# Shaping a nanobody against Repressor

An aspartate in a loop of the target, Repressor, meets the starting nanobody backbone to backbone, forming a hydrogen bond with CDR3. Next to it sits an arginine, so this part of the site presents opposite charges side by side.

Target sequence: MSAILTPTKGESLLLHRRRKNLNQIEAAKEYDVHVDKYRDWEADRRLDDQPRRHLGELKPHEVCFLLRRRAGKTQREVAAALGCTRLWVIQMEDGKAPVERLREYWNI

Starting nanobody (VHH): EVQLVESGGGLVQPGGSLRLSCAASGFTASNDQMSWVRQAPGKGLEWIGTIWFEDSPYYNPSLKSLVTISRDNSKNTLYLQMNSLRAEDTATYYCAAQEMKKDKSKFTAKDYWGQGTTVTVSS

A model of the two together, with the target as the first chain:
Amino acid sequence: MSAILTPTKGESLLLHRRRKNLNQIEAAKEYDVHVDKYRDWEADRRLDDQPRRHLGELKPHEVCFLLRRRAGKTQREVAAALGCTRLWVIQMEDGKAPVERLREYWNI
Amino acid sequence: EVQLVESGGGLVQPGGSLRLSCAASGFTASNDQMSWVRQAPGKGLEWIGTIWFEDSPYYNPSLKSLVTISRDNSKNTLYLQMNSLRAEDTATYYCAAQEMKKDKSKFTAKDYWGQGTTVTVSS
């Protein structure tokens, strides 16, 4: 099964923020909440009144980013497995470099 | 344990309509979202749409005019209504669901997938 990945509410907030290039403080202001509450929302540590964000179809680099987080792997661990730098993994997950190596690694 | 079973696939003529069902069992009503996904032969997965518990569905923009997703929470069943079907809609259609489970200090998603139901649009 290719990776169609359904983000959680927290993951949707995180990806929405990344698409807008906002830090967590800036994102928290958009919801008129303290940044600590926003961070709990983003991490799925708090579900009460957690907002929903409709992302549409996720981009391949976003799927790779979420798969790594769900697997509990660091970018360094993935870089070691791929034989590349941690920076290269970061750039691929940000959509700033081609993602084919990561897609192959996650079998998507 | 959670099980998802799609049904309603089959052969349909171009221009026809079809309603797919996904029966969920072992799945609590508090689970937050369900989705439809399809895969045409030789192609990648294509997300169709997602519906959150007690919320309106949202769709892949390229498919929005062709499909309607609905959910009957009393039967724990997800539906996909497809209209004006074309040969390019030939695919295996999958139901997916997400359950949030408490894991220490946070909630973690566990995703479930059905086996798929095949729709063939052919004259």

All structures here, and every rise or fall in binding, come from computation and have not been checked by experiment. Numbering is sequential along each chain and follows no antibody scheme.

At the start, the binder's CDR3 lies against target T6, T8, D44, R45, L47 and R70. CDR1 meets target T6 and P7, CDR2 faces target R52 and H54, and the framework covers the target's N-terminus and G56. Each step makes substitutions in the binder and is compared with the best design so far.

## Step 1: K106→N

With K106→N in CDR3, predicted affinity falls. The lysine rests against target R45, whereas the asparagine variant cannot be placed reliably. Since lysine and arginine are both positive, the useful feature is probably lysine's long hydrocarbon stem, which asparagine lacks. The lysine stays.

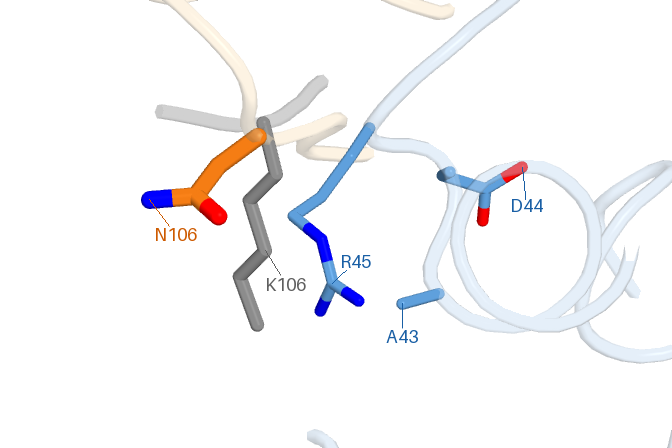
K106→N laid onto the earlier design's pose, with the old side chain gray, the new one orange and target A43, D44 and R45 blue. Each close-up shows one of several predicted models, with close polar atoms joined by dashes; only those that persist from model to model count as bonds in the text.

## Step 2: F107→D

Next door, F107→D lowers predicted affinity. The phenylalanine lies against target D44 and L47 and makes the backbone hydrogen bond with D44. The variant's placement is uncertain, but a small charged group plausibly cannot replace a broad nonpolar ring. The starting design stands.

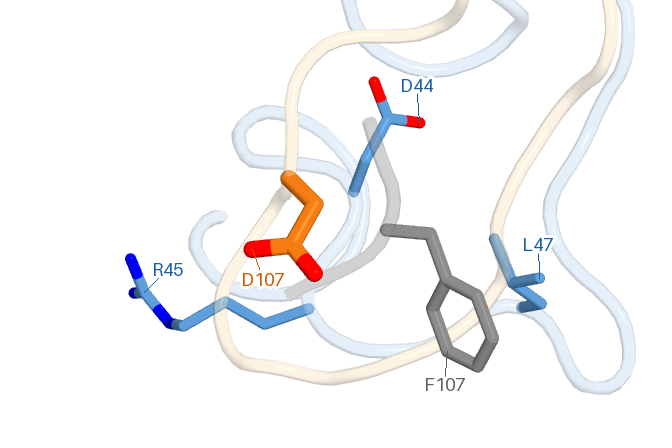
F107→D overlaid on the earlier pose, beside target D44, R45 and L47.

## Step 3: A109→P

A109→P in CDR3 raises predicted affinity and is carried forward. Alanine only grazes target T8 and R70, while proline settles against T8. Its ring adds nonpolar surface and restricts the backbone, which may help hold the loop in its binding shape.

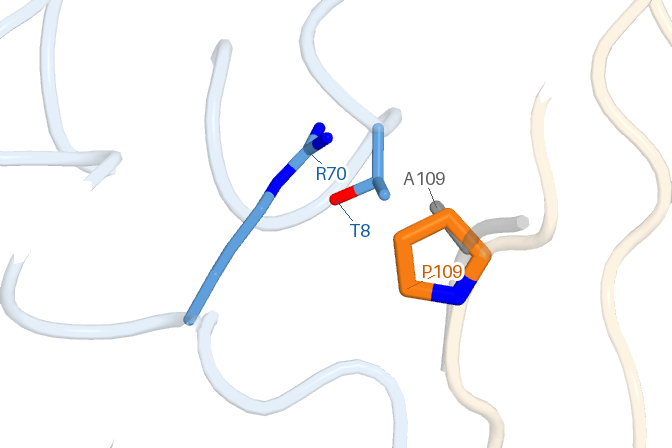
A109→P with target T8 and R70.

## Step 4: F107→L

Predicted affinity falls sharply with F107→L in CDR3, so phenylalanine is retained. It contacts target L47 and bonds to the D44 backbone, while the leucine variant has no dependable bound arrangement. Hydrophobicity alone seems insufficient, and the ring's size or flatness probably matters.

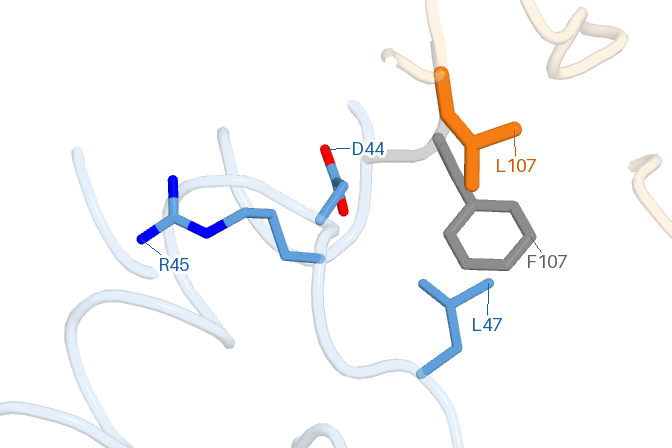
F107→L with target D44, R45 and L47.

## Step 5: K106→D

K106→D in CDR3 brings a large fall in predicted affinity and is dropped. The lysine that leans on target R45 is gone, and the modelled complex becomes unreliable. An acid might seem a natural partner for arginine, but aspartate is short and may be repelled by target D44.

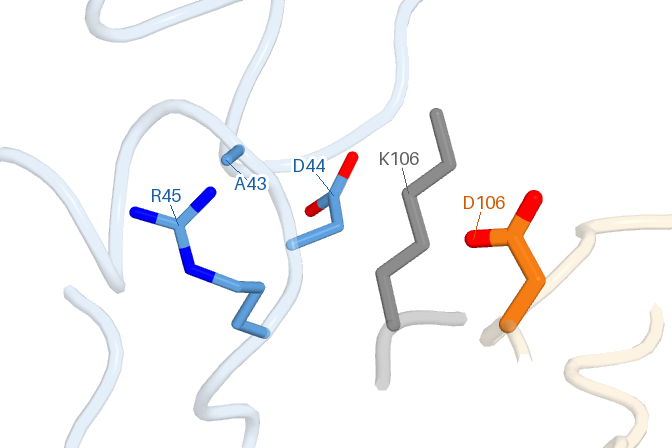
K106→D overlaid on the earlier pose, beside target A43, D44 and R45.

## Step 6: Q98→N/F107→R

Under the CDR3 pair Q98→N/F107→R, predicted affinity falls steeply, and neither is kept. Binder Q98 hydrogen-bonds to the backbone of target T6, and binder F107 engages target D44 and L47. Asparagine may be too short and arginine too polar, but the variant has no trustworthy placement and the two effects cannot be separated.

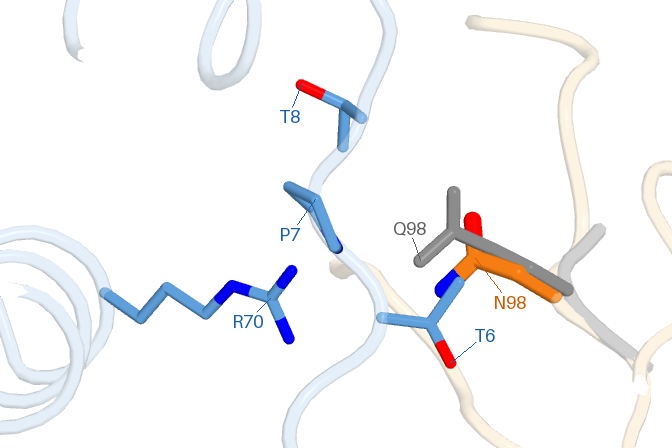
Q98→N overlaid on the earlier pose, beside target T6, P7, T8 and R70.

## Step 7: Y58→R

In CDR2, Y58→R lowers predicted affinity and is set aside. Tyrosine lies against target H54 and G56; arginine keeps only H54 and adds a hydrogen bond to it. Elsewhere, binder D55 gains a bond to target H54 and binder P109 reaches target R70, while binder W52 loses target K9. New hydrogen bonds thus guarantee nothing, and a positive charge may be unwelcome here.

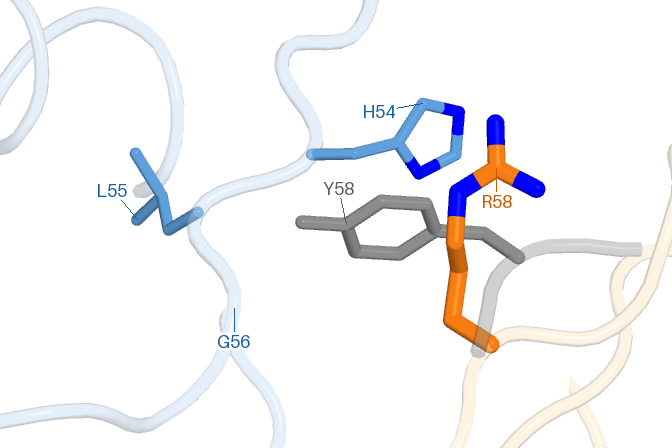
Y58→R with target H54, L55 and G56.

## Step 8: Y58→N

Y58→N leaves predicted affinity about level, and tyrosine stays. Asparagine keeps the contact with target H54 and gives up G56, suggesting that the aromatic ring contributes little at this CDR2 position.

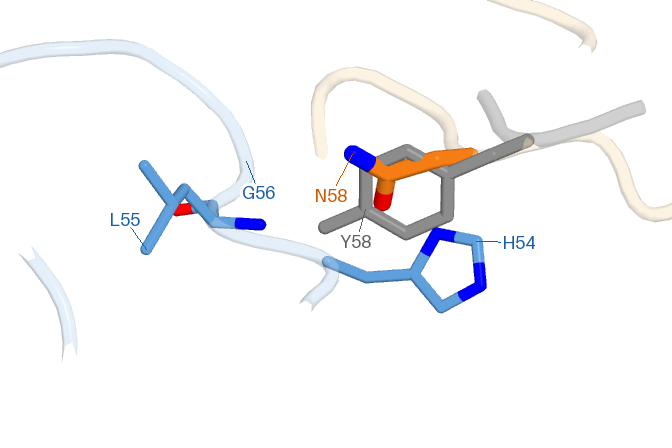
Y58→N with target H54, L55 and G56.

## Step 9: S105→D

Predicted affinity rises with S105→D in CDR3, which joins the best design so far. Both serine and aspartate merely brush target R45, so the contacts do not explain the gain. Longer-range attraction to the arginine is one possibility.

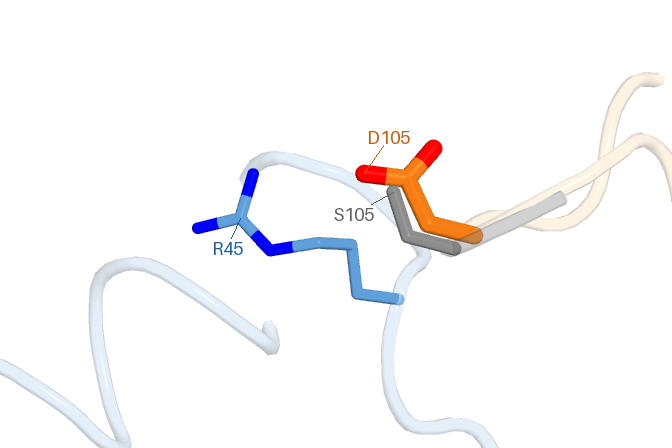
S105→D with target R45.

## Step 10: F107→D

Repeated with binder D105 and P109 in place, F107→D makes predicted affinity fall heavily. Phenylalanine still holds target L47 and the D44 backbone, and the aspartate variant again cannot be positioned with confidence. The neighboring substitutions apparently do not relieve the need for the ring, which is kept.

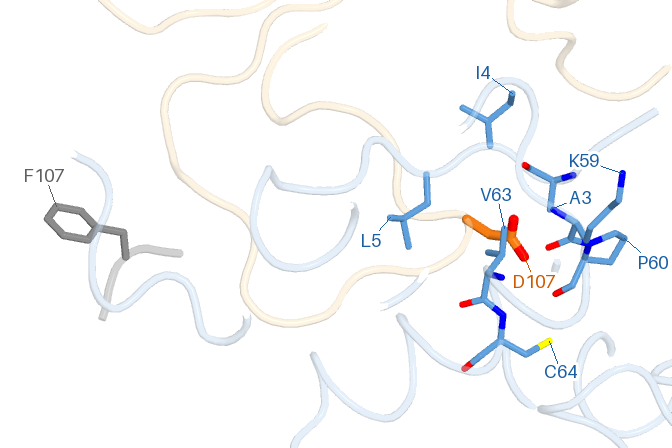
F107→D overlaid on the earlier pose, with target A3, I4, L5, K59, P60, V63 and C64.

## Step 11: K106→D

K106→D, now beside binder D105, again cuts predicted affinity sharply and is discarded. Lysine's contact with target R45 gives way to an uncertain complex. Adjacent acids near target D44 may crowd negative charge, although step 5 shows a large loss without the second acid.

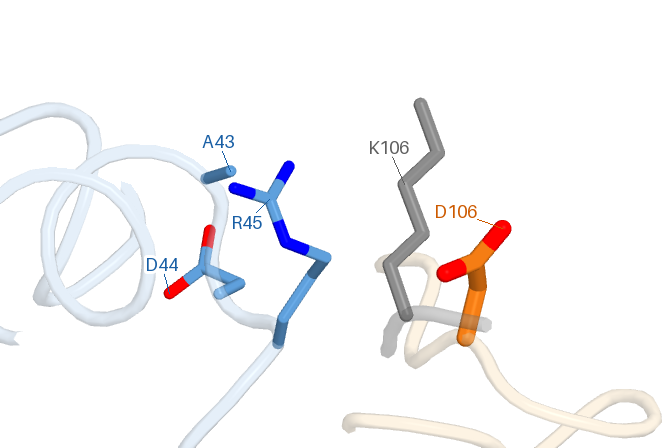
K106→D with target A43, D44 and R45.

## Step 12: Q33→Y

In CDR1, Q33→Y produces a large fall in predicted affinity. Glutamine touches target T6 and hydrogen-bonds to the P7 backbone. Tyrosine still touches T6 but bonds to the T6 backbone instead. The slim, flexible amide probably fits this stretch better than a rigid ring, and it remains.

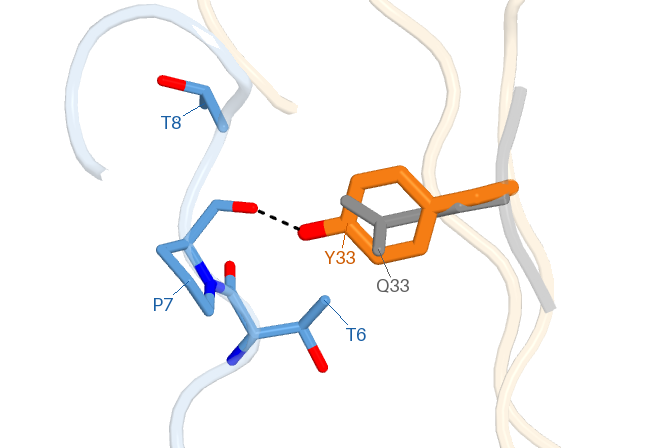
Q33→Y with target T6, P7 and T8.

## Step 13: Y58→N

When Y58→N is made in the design carrying D105, predicted affinity is essentially unchanged. Both side chains rest on target H54, consistent with step 8. The substitution is not adopted.

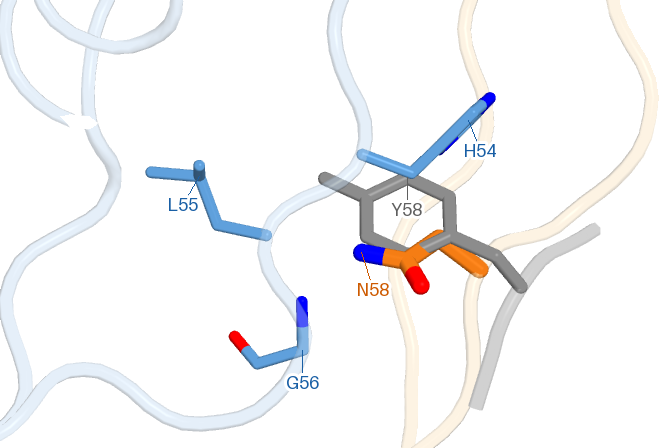
Y58→N beside target H54, L55 and G56.

## Step 14: D55→L/Y58→D

The CDR2 pair D55→L/Y58→D raises predicted affinity, and both are carried forward. Binder position 55 gives up its packing and salt bridge with target R52, which leucine scarcely reaches. Binder D58 stays against target H54 and adds hydrogen bonds to the backbone of target L55 and G56.

Binder E54 also gains a salt bridge with target K9, and binder S56 a backbone hydrogen bond with target H54. Carboxylates are good acceptors for backbone NH groups, which may help explain the rise, but neither substitution can be credited alone.

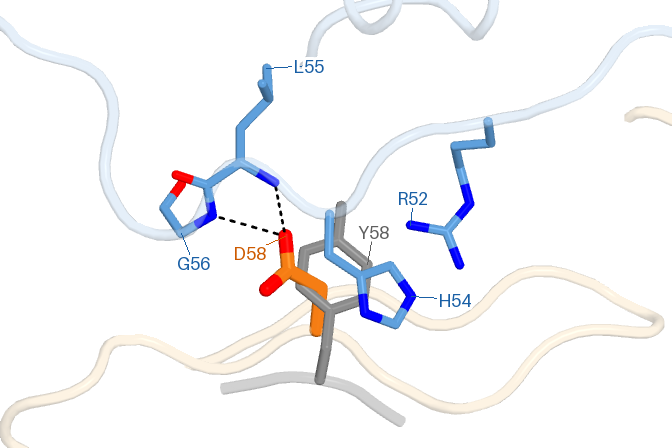
Y58→D with target R52, H54, L55 and G56.

## Step 15: E54→D/K106→D

Predicted affinity falls steeply with E54→D/K106→D, spanning CDR2 and CDR3, and both are dropped. Beforehand, binder E54 pairs with target K9 and binder K106 lies on target R45; afterward, no reliable complex emerges. K106→D is costly by itself, so the effect of shortening the glutamate is unknown.

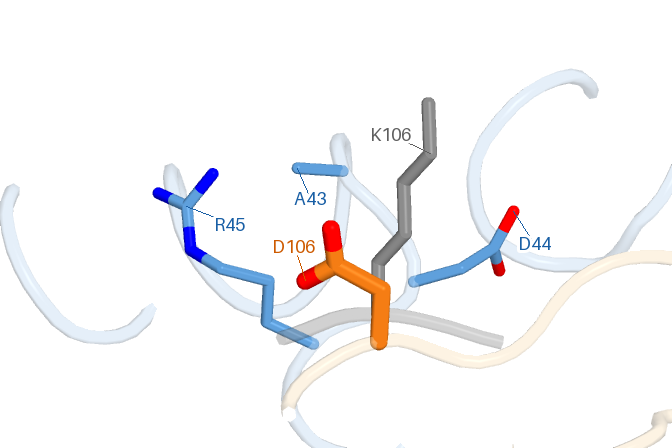
K106→D beside target A43, D44 and R45.

## Step 16: L55→K/K106→E

L55→K/K106→E, in the same two loops, sends predicted affinity far down and is not kept. Binder L55 only skims target R52, while binder K106 rests on target R45. The variant's placement is doubtful. The result fits an aversion to acids at binder position 106, though the new lysine could also be repelled by target R52.

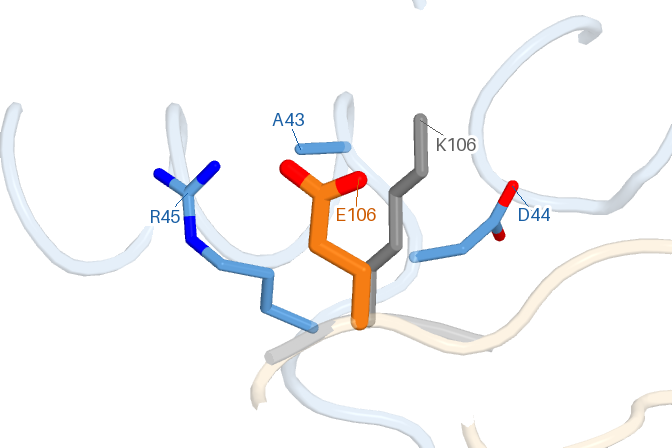
K106→E with target A43, D44 and R45.

## Step 17: W52→D

With W52→D in CDR2, predicted affinity rises, and the substitution is kept. Tryptophan lies against target K9 and R52. Aspartate leaves K9 but stays against R52 and forms a salt bridge with it, suggesting that this basic patch prefers a complementary charge to bulk.

Binder Q33 gains a hydrogen bond to target R52, and binder T50 a backbone one. Binder Q98 takes over from Q33 in packing against target T6, while binder S56 loses its backbone bond with target H54.

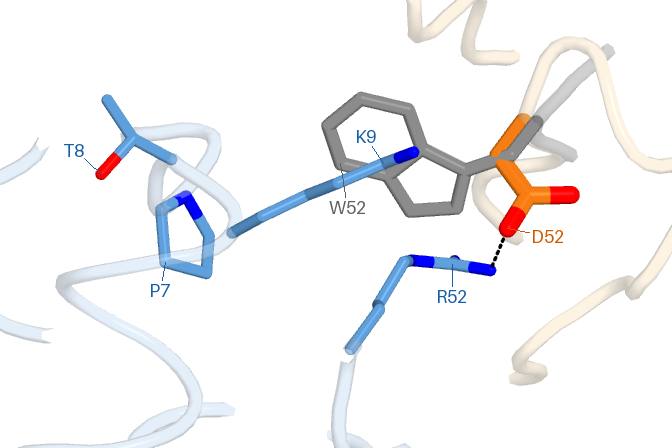
W52→D with target P7, T8, K9 and R52.

## Step 18: M100→I

M100→I in CDR3 causes a large fall in predicted affinity, so methionine stays. It contacts target T8 and D44, whereas isoleucine contacts T8 and L47. Binder K106 loses target R45, and binder F107 now touches target D44 but loses its backbone bond there. Isoleucine branches close to the main chain and may push the loop out of alignment.

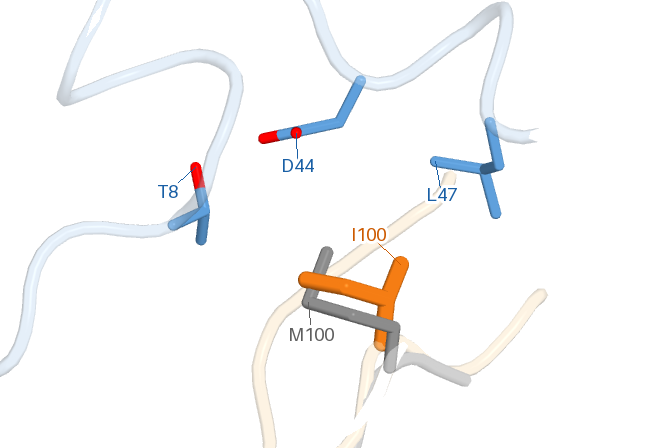
M100→I with target T8, D44 and L47.

## The resulting design

The best design overall is that of step 17, carrying W52→D/D55→L/Y58→D/S105→D/A109→P. Its predicted affinity is far above that of the start, and its interface is modelled with confidence.

Final sequence: EVQLVESGGGLVQPGGSLRLSCAASGFTASNDQMSWVRQAPGKGLEWIGTIDFELSPDYNPSLKSLVTISRDNSKNTLYLQMNSLRAEDTATYYCAAQEMKKDKDKFTPKDYWGQGTTVTVSS

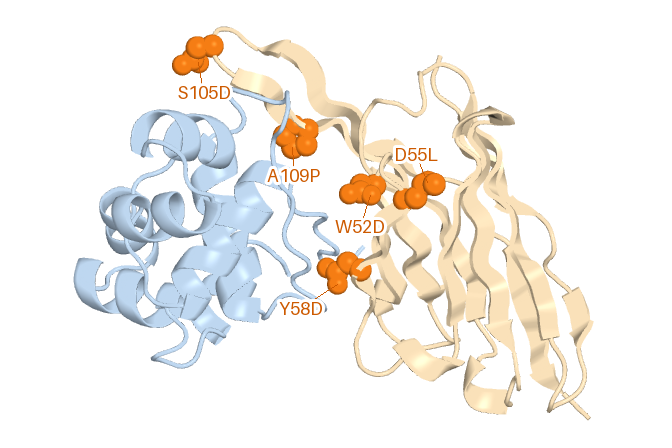
The whole final complex, with the target pale blue, the binder pale orange and side chains that differ from the start as orange spheres.

## What this target wants

Against the target loop holding D44, R45 and L47, the predictions favor a CDR3 with unbranched M100, long K106 and aromatic F107. They also favor an acid at binder position 105 and a proline at 109, the latter against target T8.

In CDR2 they favor acids: binder D52 facing target R52, binder E54 facing target K9 and, alongside a leucine at binder position 55, D58 bonding to the backbone of target L55 and G56. Of these, only D52 is tested alone. Binder Q33 and Q98 supply hydrogen bonds to the backbone of target P7 and T6. The nonpolar framework residues V37, L45 and W113 cover target I4, and binder W47 covers target G56 and E57, though none is varied.

In the binder, the predictions argue against shortening residue 106 or making it acidic, removing the ring at 107, and placing isoleucine at 100, tyrosine at 33 or arginine at 58. A nearby target arginine is not reason enough for an acid, since aspartate is favored at 105 and strongly disfavored one residue later.